User: A leucine on a strand of the target, a GAF domain-containing protein from Alphaproteobacteria, lies at the heart of the site covered by a 64-residue minibinder.

The target is: MTSPANRALDLAPLLRAQAQLNQPHTLFRAVEQTCRARFGFRFLTVLRNLPGTGNVMRMHSSEPDYPTGALKPMGLTEWGKVVLDGGKCWLGNSADDVRWAFPDAELILSKGCEACACAPVLWAGRCVGVLSLNDARDAYSRDDMADMSLIAQTLAPALI

The starting binder is: MSIKLNEEERKYYESLRKLAAYARENGEDALAMWKGYKDWMEKLKMDSVIKKRMMEEVKREFGL

The predicted pose of the binder on its target:
Amino acid sequence: MTSPANRALDLAPLLRAQAQLNQPHTLFRAVEQTCRARFGFRFLTVLRNLPGTGNVMRMHSSEPDYPTGALKPMGLTEWGKVVLDGGKCWLGNSADDVRWAFPDAELILSKGCEACACAPVLWAGRCVGVLSLNDARDAYSRDDMADMSLIAQTLAPALI
Amino acid sequence: MSIKLNEEERKYYESLRKLAAYARENGEDALAMWKGYKDWMEKLKMDSVIKKRMMEEVKREFGL
């Protein structure tokens, strides 16, 4: 068996971050640091899904042009049916994928981001939020999505 | 809303009204939510008069 550090995702630092002061910011920073080290990204966001509204609120962002507090009616989109209603990961790897998913795609594309990996945060069978990483075309694989999904679950206490 | 909305405008209007109801029911920061939606709406390609009227009309439903 190879070293867990070489192949297995280590969630312990994230679980320890949940126990620290200054929440939810401490947890968001830890998730951002973990995702940067493991996958890389041009920018990362965390969205909270507001039950019954069809809206998500941006709770964290590594990108100044995507500030916290923004609200988006993503429930009106086909992307929302997959990620928010369906609770399923979504991986876009082209400009066309980004345009399909997001009404504000041109801002994403203007940053050179033609890949977007979205991992829903699930609690009691419902999507309570979304972890999203954005980077150049083909930056993320299906294996990356599996790890991102586990990381995303550590966000649940901050999004319920 | 006294002004007739096309189908897309109506979808956004109803989404905003659901957000206002959520803010009231959950004690969330109504002003921050209203402003956050307004900022997103400014980026949306839609008639600017319609956007402004939607945001001002629903502001009262946020309790603002």

How do they meet?

Expert: All structures and outcomes here are computed, not measured by experiment. That leucine, target L71, touches binder L19 on helix 1 and M33, Y37 and W40 on helix 2. To one side, target R48 pairs with binder Y22 and E28; to the other, target P73 and L76 support binder Y12.

User: Say we put W40F into the binder. Is the prediction a gain, a loss or no real change in binding?

Expert: A predicted gain, making this mutant the incumbent. The tryptophan rests against target L71, K72 and P73, while phenylalanine keeps only P73. The contacts don't explain the gain, though the smaller ring may fit more easily.

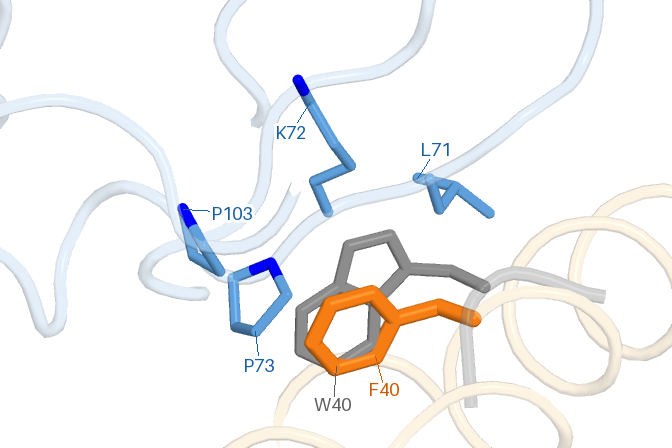
W40F beside target L71, K72, P73 and P103, with the old side chain gray, the new one orange and target residues blue. Dashes in these pictures mark polar contacts in a single prediction; the text counts only contacts that most of the models share.

User: If the binder also carried Y37F, would its predicted binding get stronger?

Expert: No, it is expected to weaken. Without its hydroxyl, the ring keeps target L71 but loses N55 and P73, although binder F40 picks up target K72. The hydroxyl may help seat the ring beside the polar asparagine.

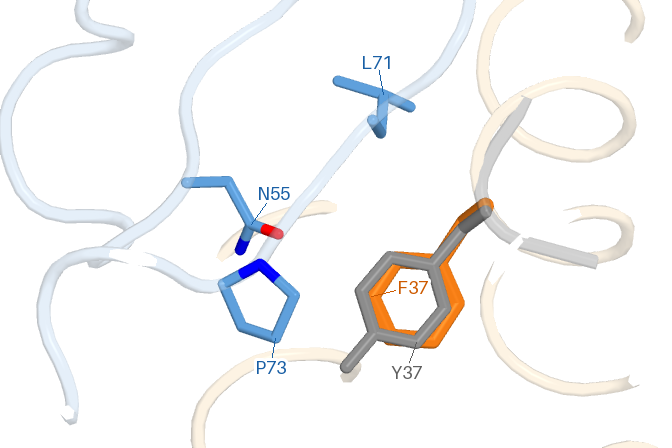
Y37F with target N55, L71 and P73.

User: Is the S15L+Y22F mutant modelled as a poorer binder than the incumbent?

Expert: Yes, far poorer in the prediction, with no reliable placement on the target. In the incumbent, S15 hydrogen-bonds to target N55 and Y22 to target R48. Both substitutions remove a hydroxyl, so either could be responsible.

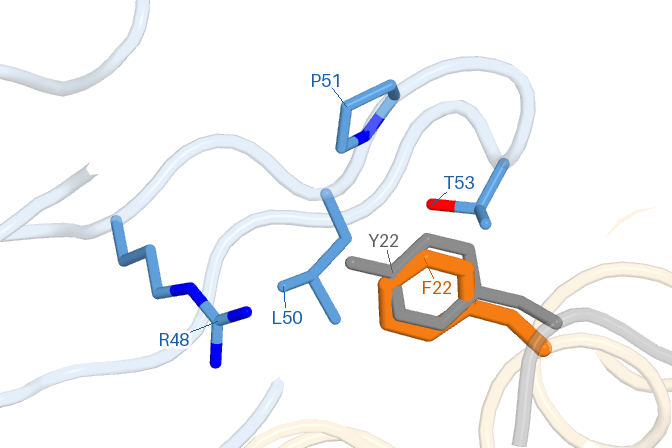
Y22F, with the mutant overlaid on the earlier design's pose, near target R48, L50, P51 and T53.

User: With S15A+M33F, would the modelled complex be more or less stable?

Expert: Much less stable, by prediction, and its arrangement is uncertain. Alanine cannot make the serine's side-chain bond to target N55, and a rigid ring replaces the flexible methionine lying against target M57 and L71. This mutant cannot separate those effects.

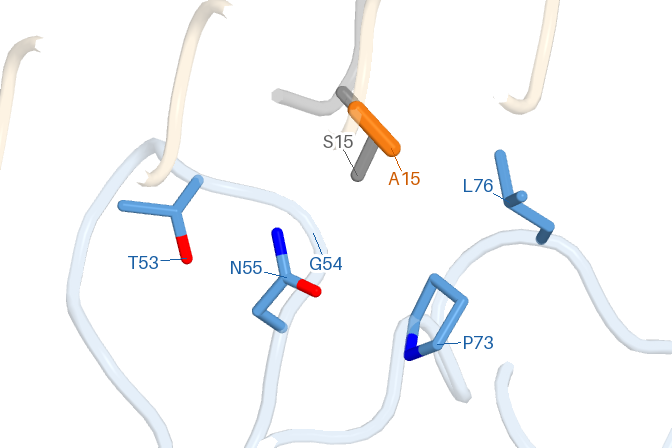
S15A among target T53, G54, N55, P73 and L76.

User: Is D39E a predicted upgrade over the incumbent?

Expert: No, it comes out as a sideways move and is not kept. Neither acidic side chain at this helix 2 position touches the target consistently, which may be why the extra length matters little. Binder L19 loses target N55 at no evident cost.

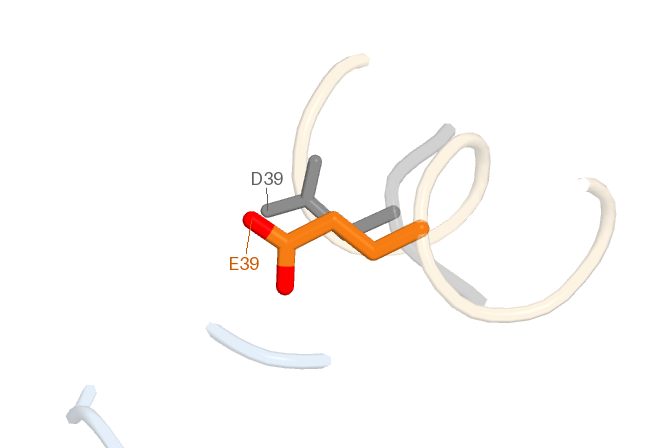
D39E, with no target residue near enough to draw.

User: How would you describe the expected impact of S15A alone on binding?

Expert: Strongly negative, the prediction says. Alanine retains the backbone hydrogen bond to target N55 and touches L76, but the side-chain bond is gone. Binder Y37 also loses target N55, while F40 gains target K72. The serine hydroxyl appears important, and its loss could suffice to explain S15A+M33F.

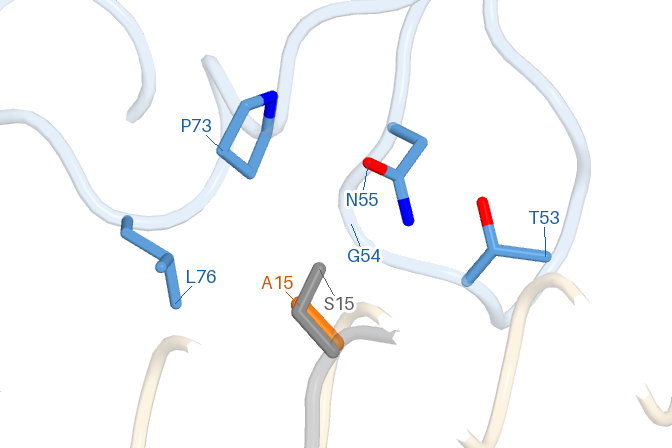
S15A with target T53, G54, N55, P73 and L76.

User: Say we introduce K11I+L19F. Predicted gain, loss or no real change?

Expert: A large predicted loss, leaving no trustworthy bound structure. On the incumbent's helix 1, K11 lies against target L76, and L19 against target N55 and L71. Phenylalanine might crowd that spot, but the isoleucine could also be at fault.

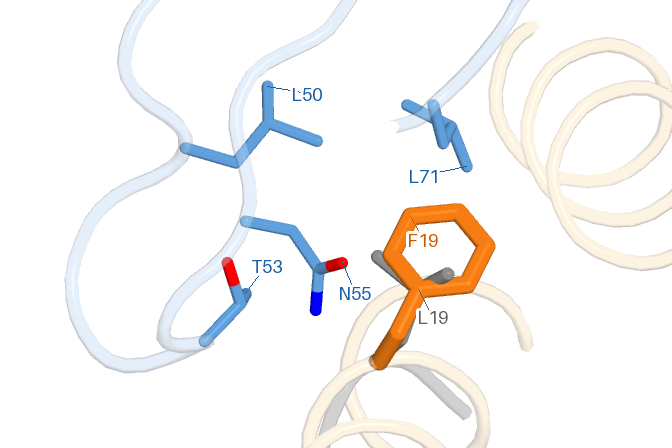
L19F near target L50, T53, N55 and L71.

User: If the binder carried L19A, would computed binding get stronger?

Expert: No, it is predicted to weaken. Alanine still reaches target N55 and L71, but its neighbours rearrange. Binder Y37 stops packing against both and takes over the backbone hydrogen bond to L71 from binder G36. New contacts from S15 to target T53 and F40 to target K72 don't compensate. A methyl group probably fills this space too poorly.

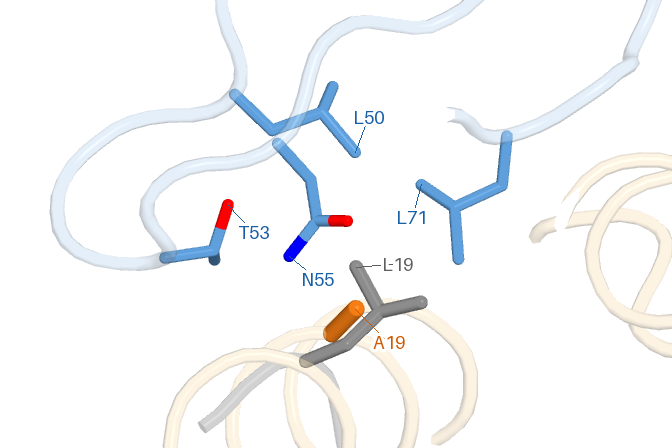
L19A near target L50, T53, N55 and L71.

User: Is the F40T mutant expected to bind more poorly than the incumbent?

Expert: Yes, it is a poorer binder as modelled. Threonine keeps target P73 and hydrogen-bonds to the L71 backbone, and binder S15 gains target T53 and L76. However, the bonds from Y22 to target R48 and G36 to target L71 disappear, as does K11's contact with target L76. The new polar contact seems to come at the expense of the wider fit.

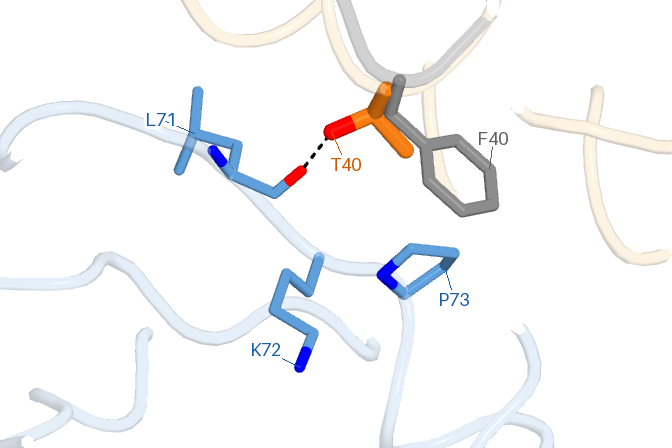
F40T beside target L71, K72 and P73.

User: If Y12L+F40L went in, would the computed complex be more or less stable?

Expert: Far less stable in the model, with no dependable docking. Binder Y12 covers target P73 and L76, and F40 also meets P73. Aromatic rings often stack well on proline, so removing both may undo that packing, though their separate shares are unknown.

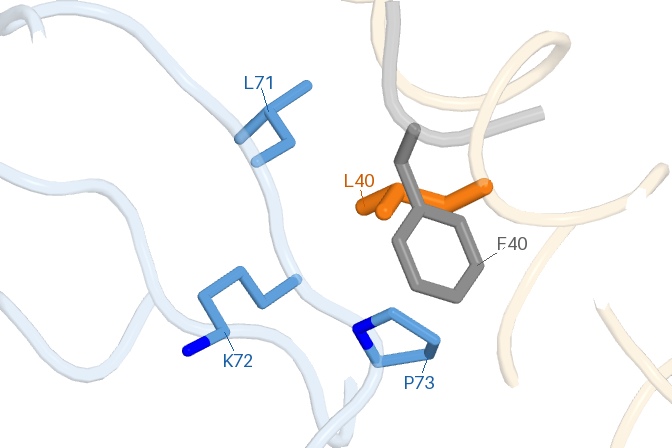
F40L beside target L71, K72 and P73.

User: Is M33P+E42D an upgrade for predicted binding?

Expert: No, a steep predicted downgrade, and the binder's position is unresolved. E42 has no lasting target contact, whereas M33 sits on target M57 and L71. Proline could remove that packing and distort helix 2, making it the likelier cause, although it is not tested alone.

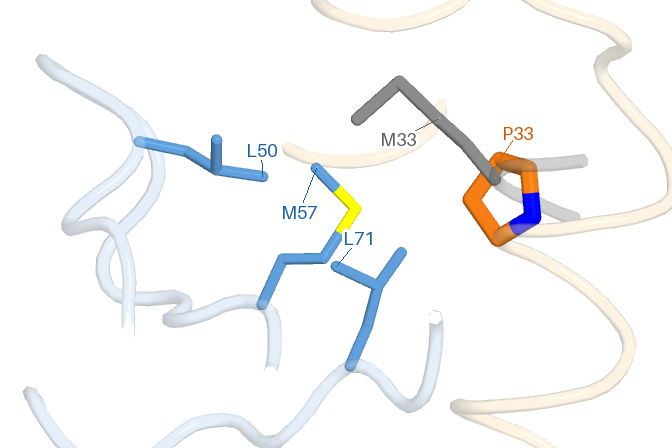
M33P with target L50, M57 and L71.

User: What impact is G36L expected to have on binding?

Expert: A strongly negative one, most likely. The glycine on helix 2 makes a backbone-to-backbone hydrogen bond with target L71. Leucine trades it for packing against target G69 and L71, while Y22 loses its bond to target R48 and Y37 loses target L71. A side chain here probably holds the helix away from the strand.

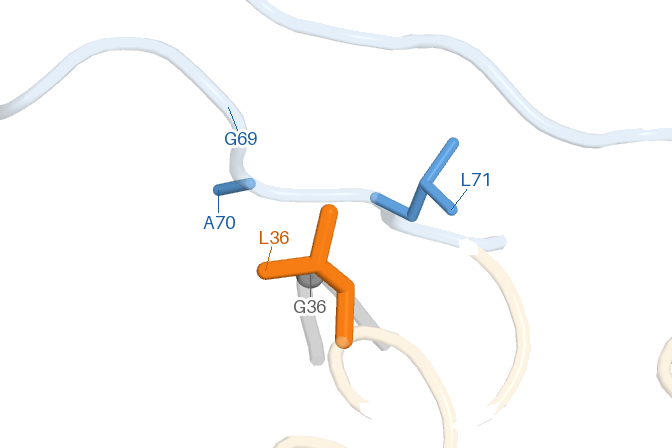
G36L against target G69, A70 and L71.

User: Say we make M33F+Y37Q. Gain, loss or no real change in modelled binding?

Expert: A large modelled loss, without a credible bound arrangement. Binder M33 and Y37 both touch target L71, with M33 extending to target M57 and Y37 to target N55 and P73. Reshaping both may spoil the cover over that leucine, but neither can be singled out.

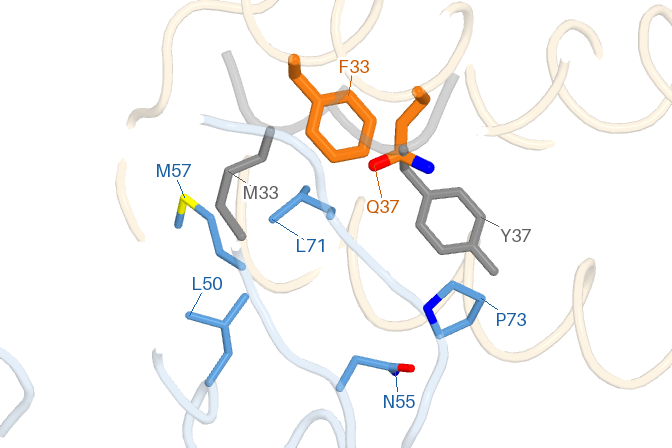
M33F+Y37Q with target L50, N55, M57, L71 and P73.

User: Would G36Y make predicted binding stronger?

Expert: No, it is computed to be much weaker. Tyrosine hydrogen-bonds to the backbone of target T68 and leans on G69 and A70, and binder L19 gains target T53. Yet the backbone bond to target L71 vanishes, as with leucine, again suggesting that close approach matters more than added contacts.

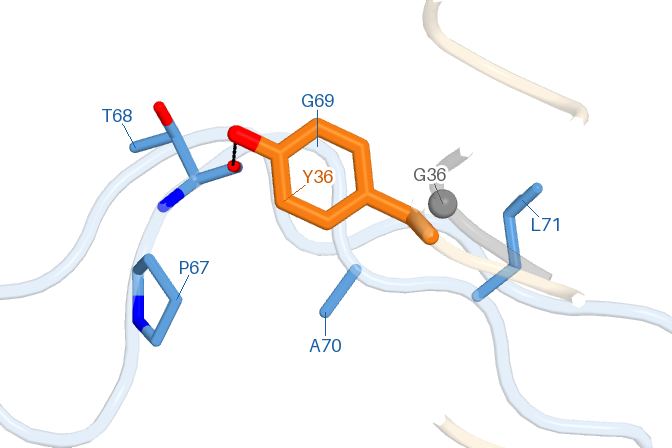
G36Y along target P67, T68, G69, A70 and L71.

User: Is Y22M predicted to be a poorer binder than the incumbent?

Expert: Yes, much poorer by prediction, and it cannot be placed with confidence. The tyrosine lays its ring on target L50, P51 and T53 while bonding to R48. Methionine offers neither the flat surface nor the hydroxyl, which plausibly explains the drop.

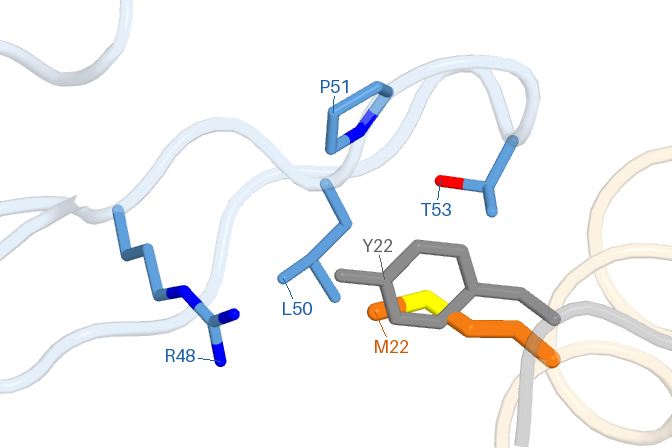
Y22M near target R48, L50, P51 and T53.

User: With L19V+M54I, would the modelled complex be more or less stable?

Expert: Much more stable, by prediction, so this mutant, which retains W40F, becomes the incumbent. Valine keeps target N55 and L71, while M33 gains target L50 and F40 gains target K72. Binder position 54, on helix 3, has no persistent target contact before or after. Compact valine may let the helices settle better, or isoleucine may help the binder's own fold; the credit belongs to the pair.

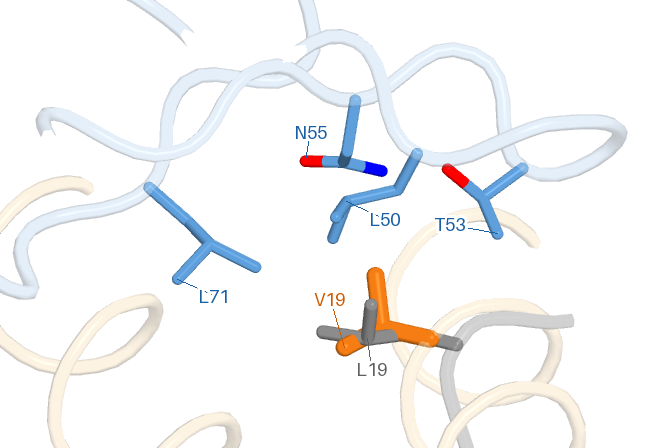
L19V near target L50, T53, N55 and L71.

User: Is S15Q a computed upgrade over this incumbent?

Expert: No, a large computed downgrade. Glutamine still hydrogen-bonds to target N55, adds a bond to the T53 backbone and touches L76, while binder F40 loses target K72. Those contacts hardly explain so large a drop; perhaps the longer side chain strains the fit.

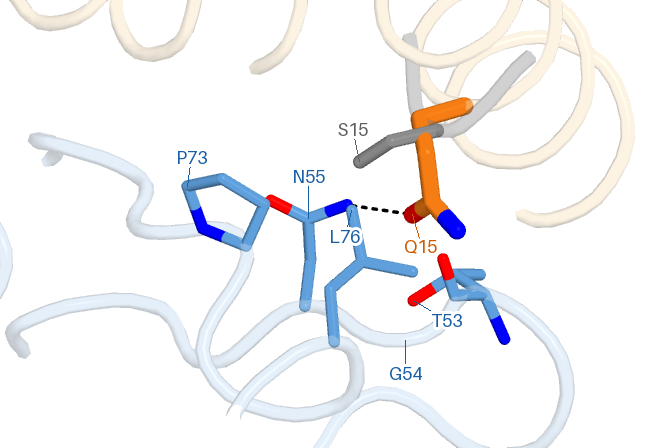
S15Q among target T53, G54, N55, P73 and L76.

User: How would you describe the predicted impact of G36F+F40T?

Expert: Very negative, most likely, with no convincing complex modelled. In the incumbent, G36 bonds to the target L71 backbone and F40 touches target K72, P73 and P103. Bulk at 36 and threonine at 40 each hurt the previous incumbent, so both may contribute.

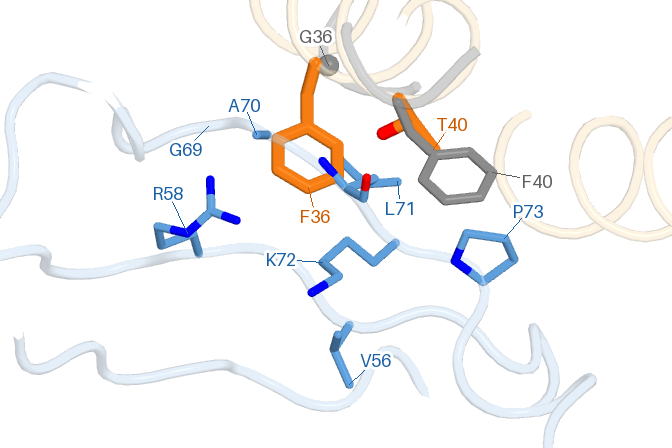
G36F+F40T, overlaid on the earlier design's pose, with target V56, R58, G69, A70, L71, K72 and P73.

User: Which design comes out best overall?

Expert: W40F+L19V+M54I, which is predicted to bind far better than the start and has a confidently modelled interface.

Its sequence is: MSIKLNEEERKYYESLRKVAAYARENGEDALAMWKGYKDFMEKLKMDSVIKKRIMEEVKREFGL

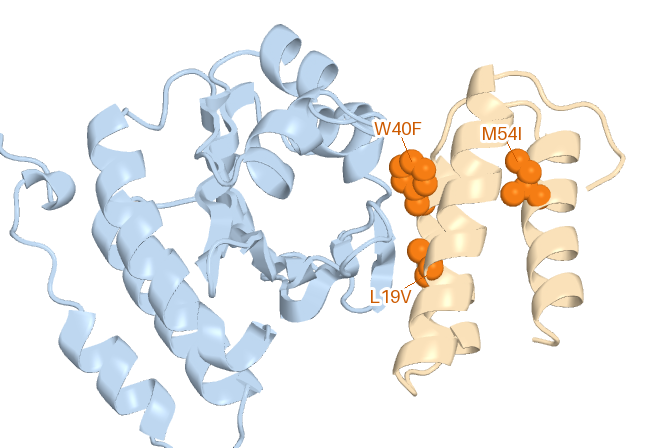
The whole final complex, with the target pale blue, the binder pale orange and the side chains of V19, F40 and I54 as orange spheres.

User: What does this target want from a binder?

Expert: The predictions favor a close hydrophobic fit around target L71, edged with polar contacts. On helix 1, that means a small hydroxyl-bearing S15 for target N55, and Y22 covering target L50, P51 and T53 while bonding to R48, which also forms a salt bridge with binder E28. Position 19 suits a medium aliphatic side chain, with valine best when accompanied by I54. Binder K11, Y12 and K18 add packing, though their individual worth is untested.

On helix 2, they favor glycine at 36 for the backbone bond to target L71, tyrosine at 37, and phenylalanine at 40 against target P73. M33 covers target L50, M57 and L71, but its replacements appear only in pairs. The predictions argue against bulk at 36, shrinking 19 to alanine, replacing S15 or Y22, and stripping the hydroxyl from Y37, even when a substitution brings new contacts.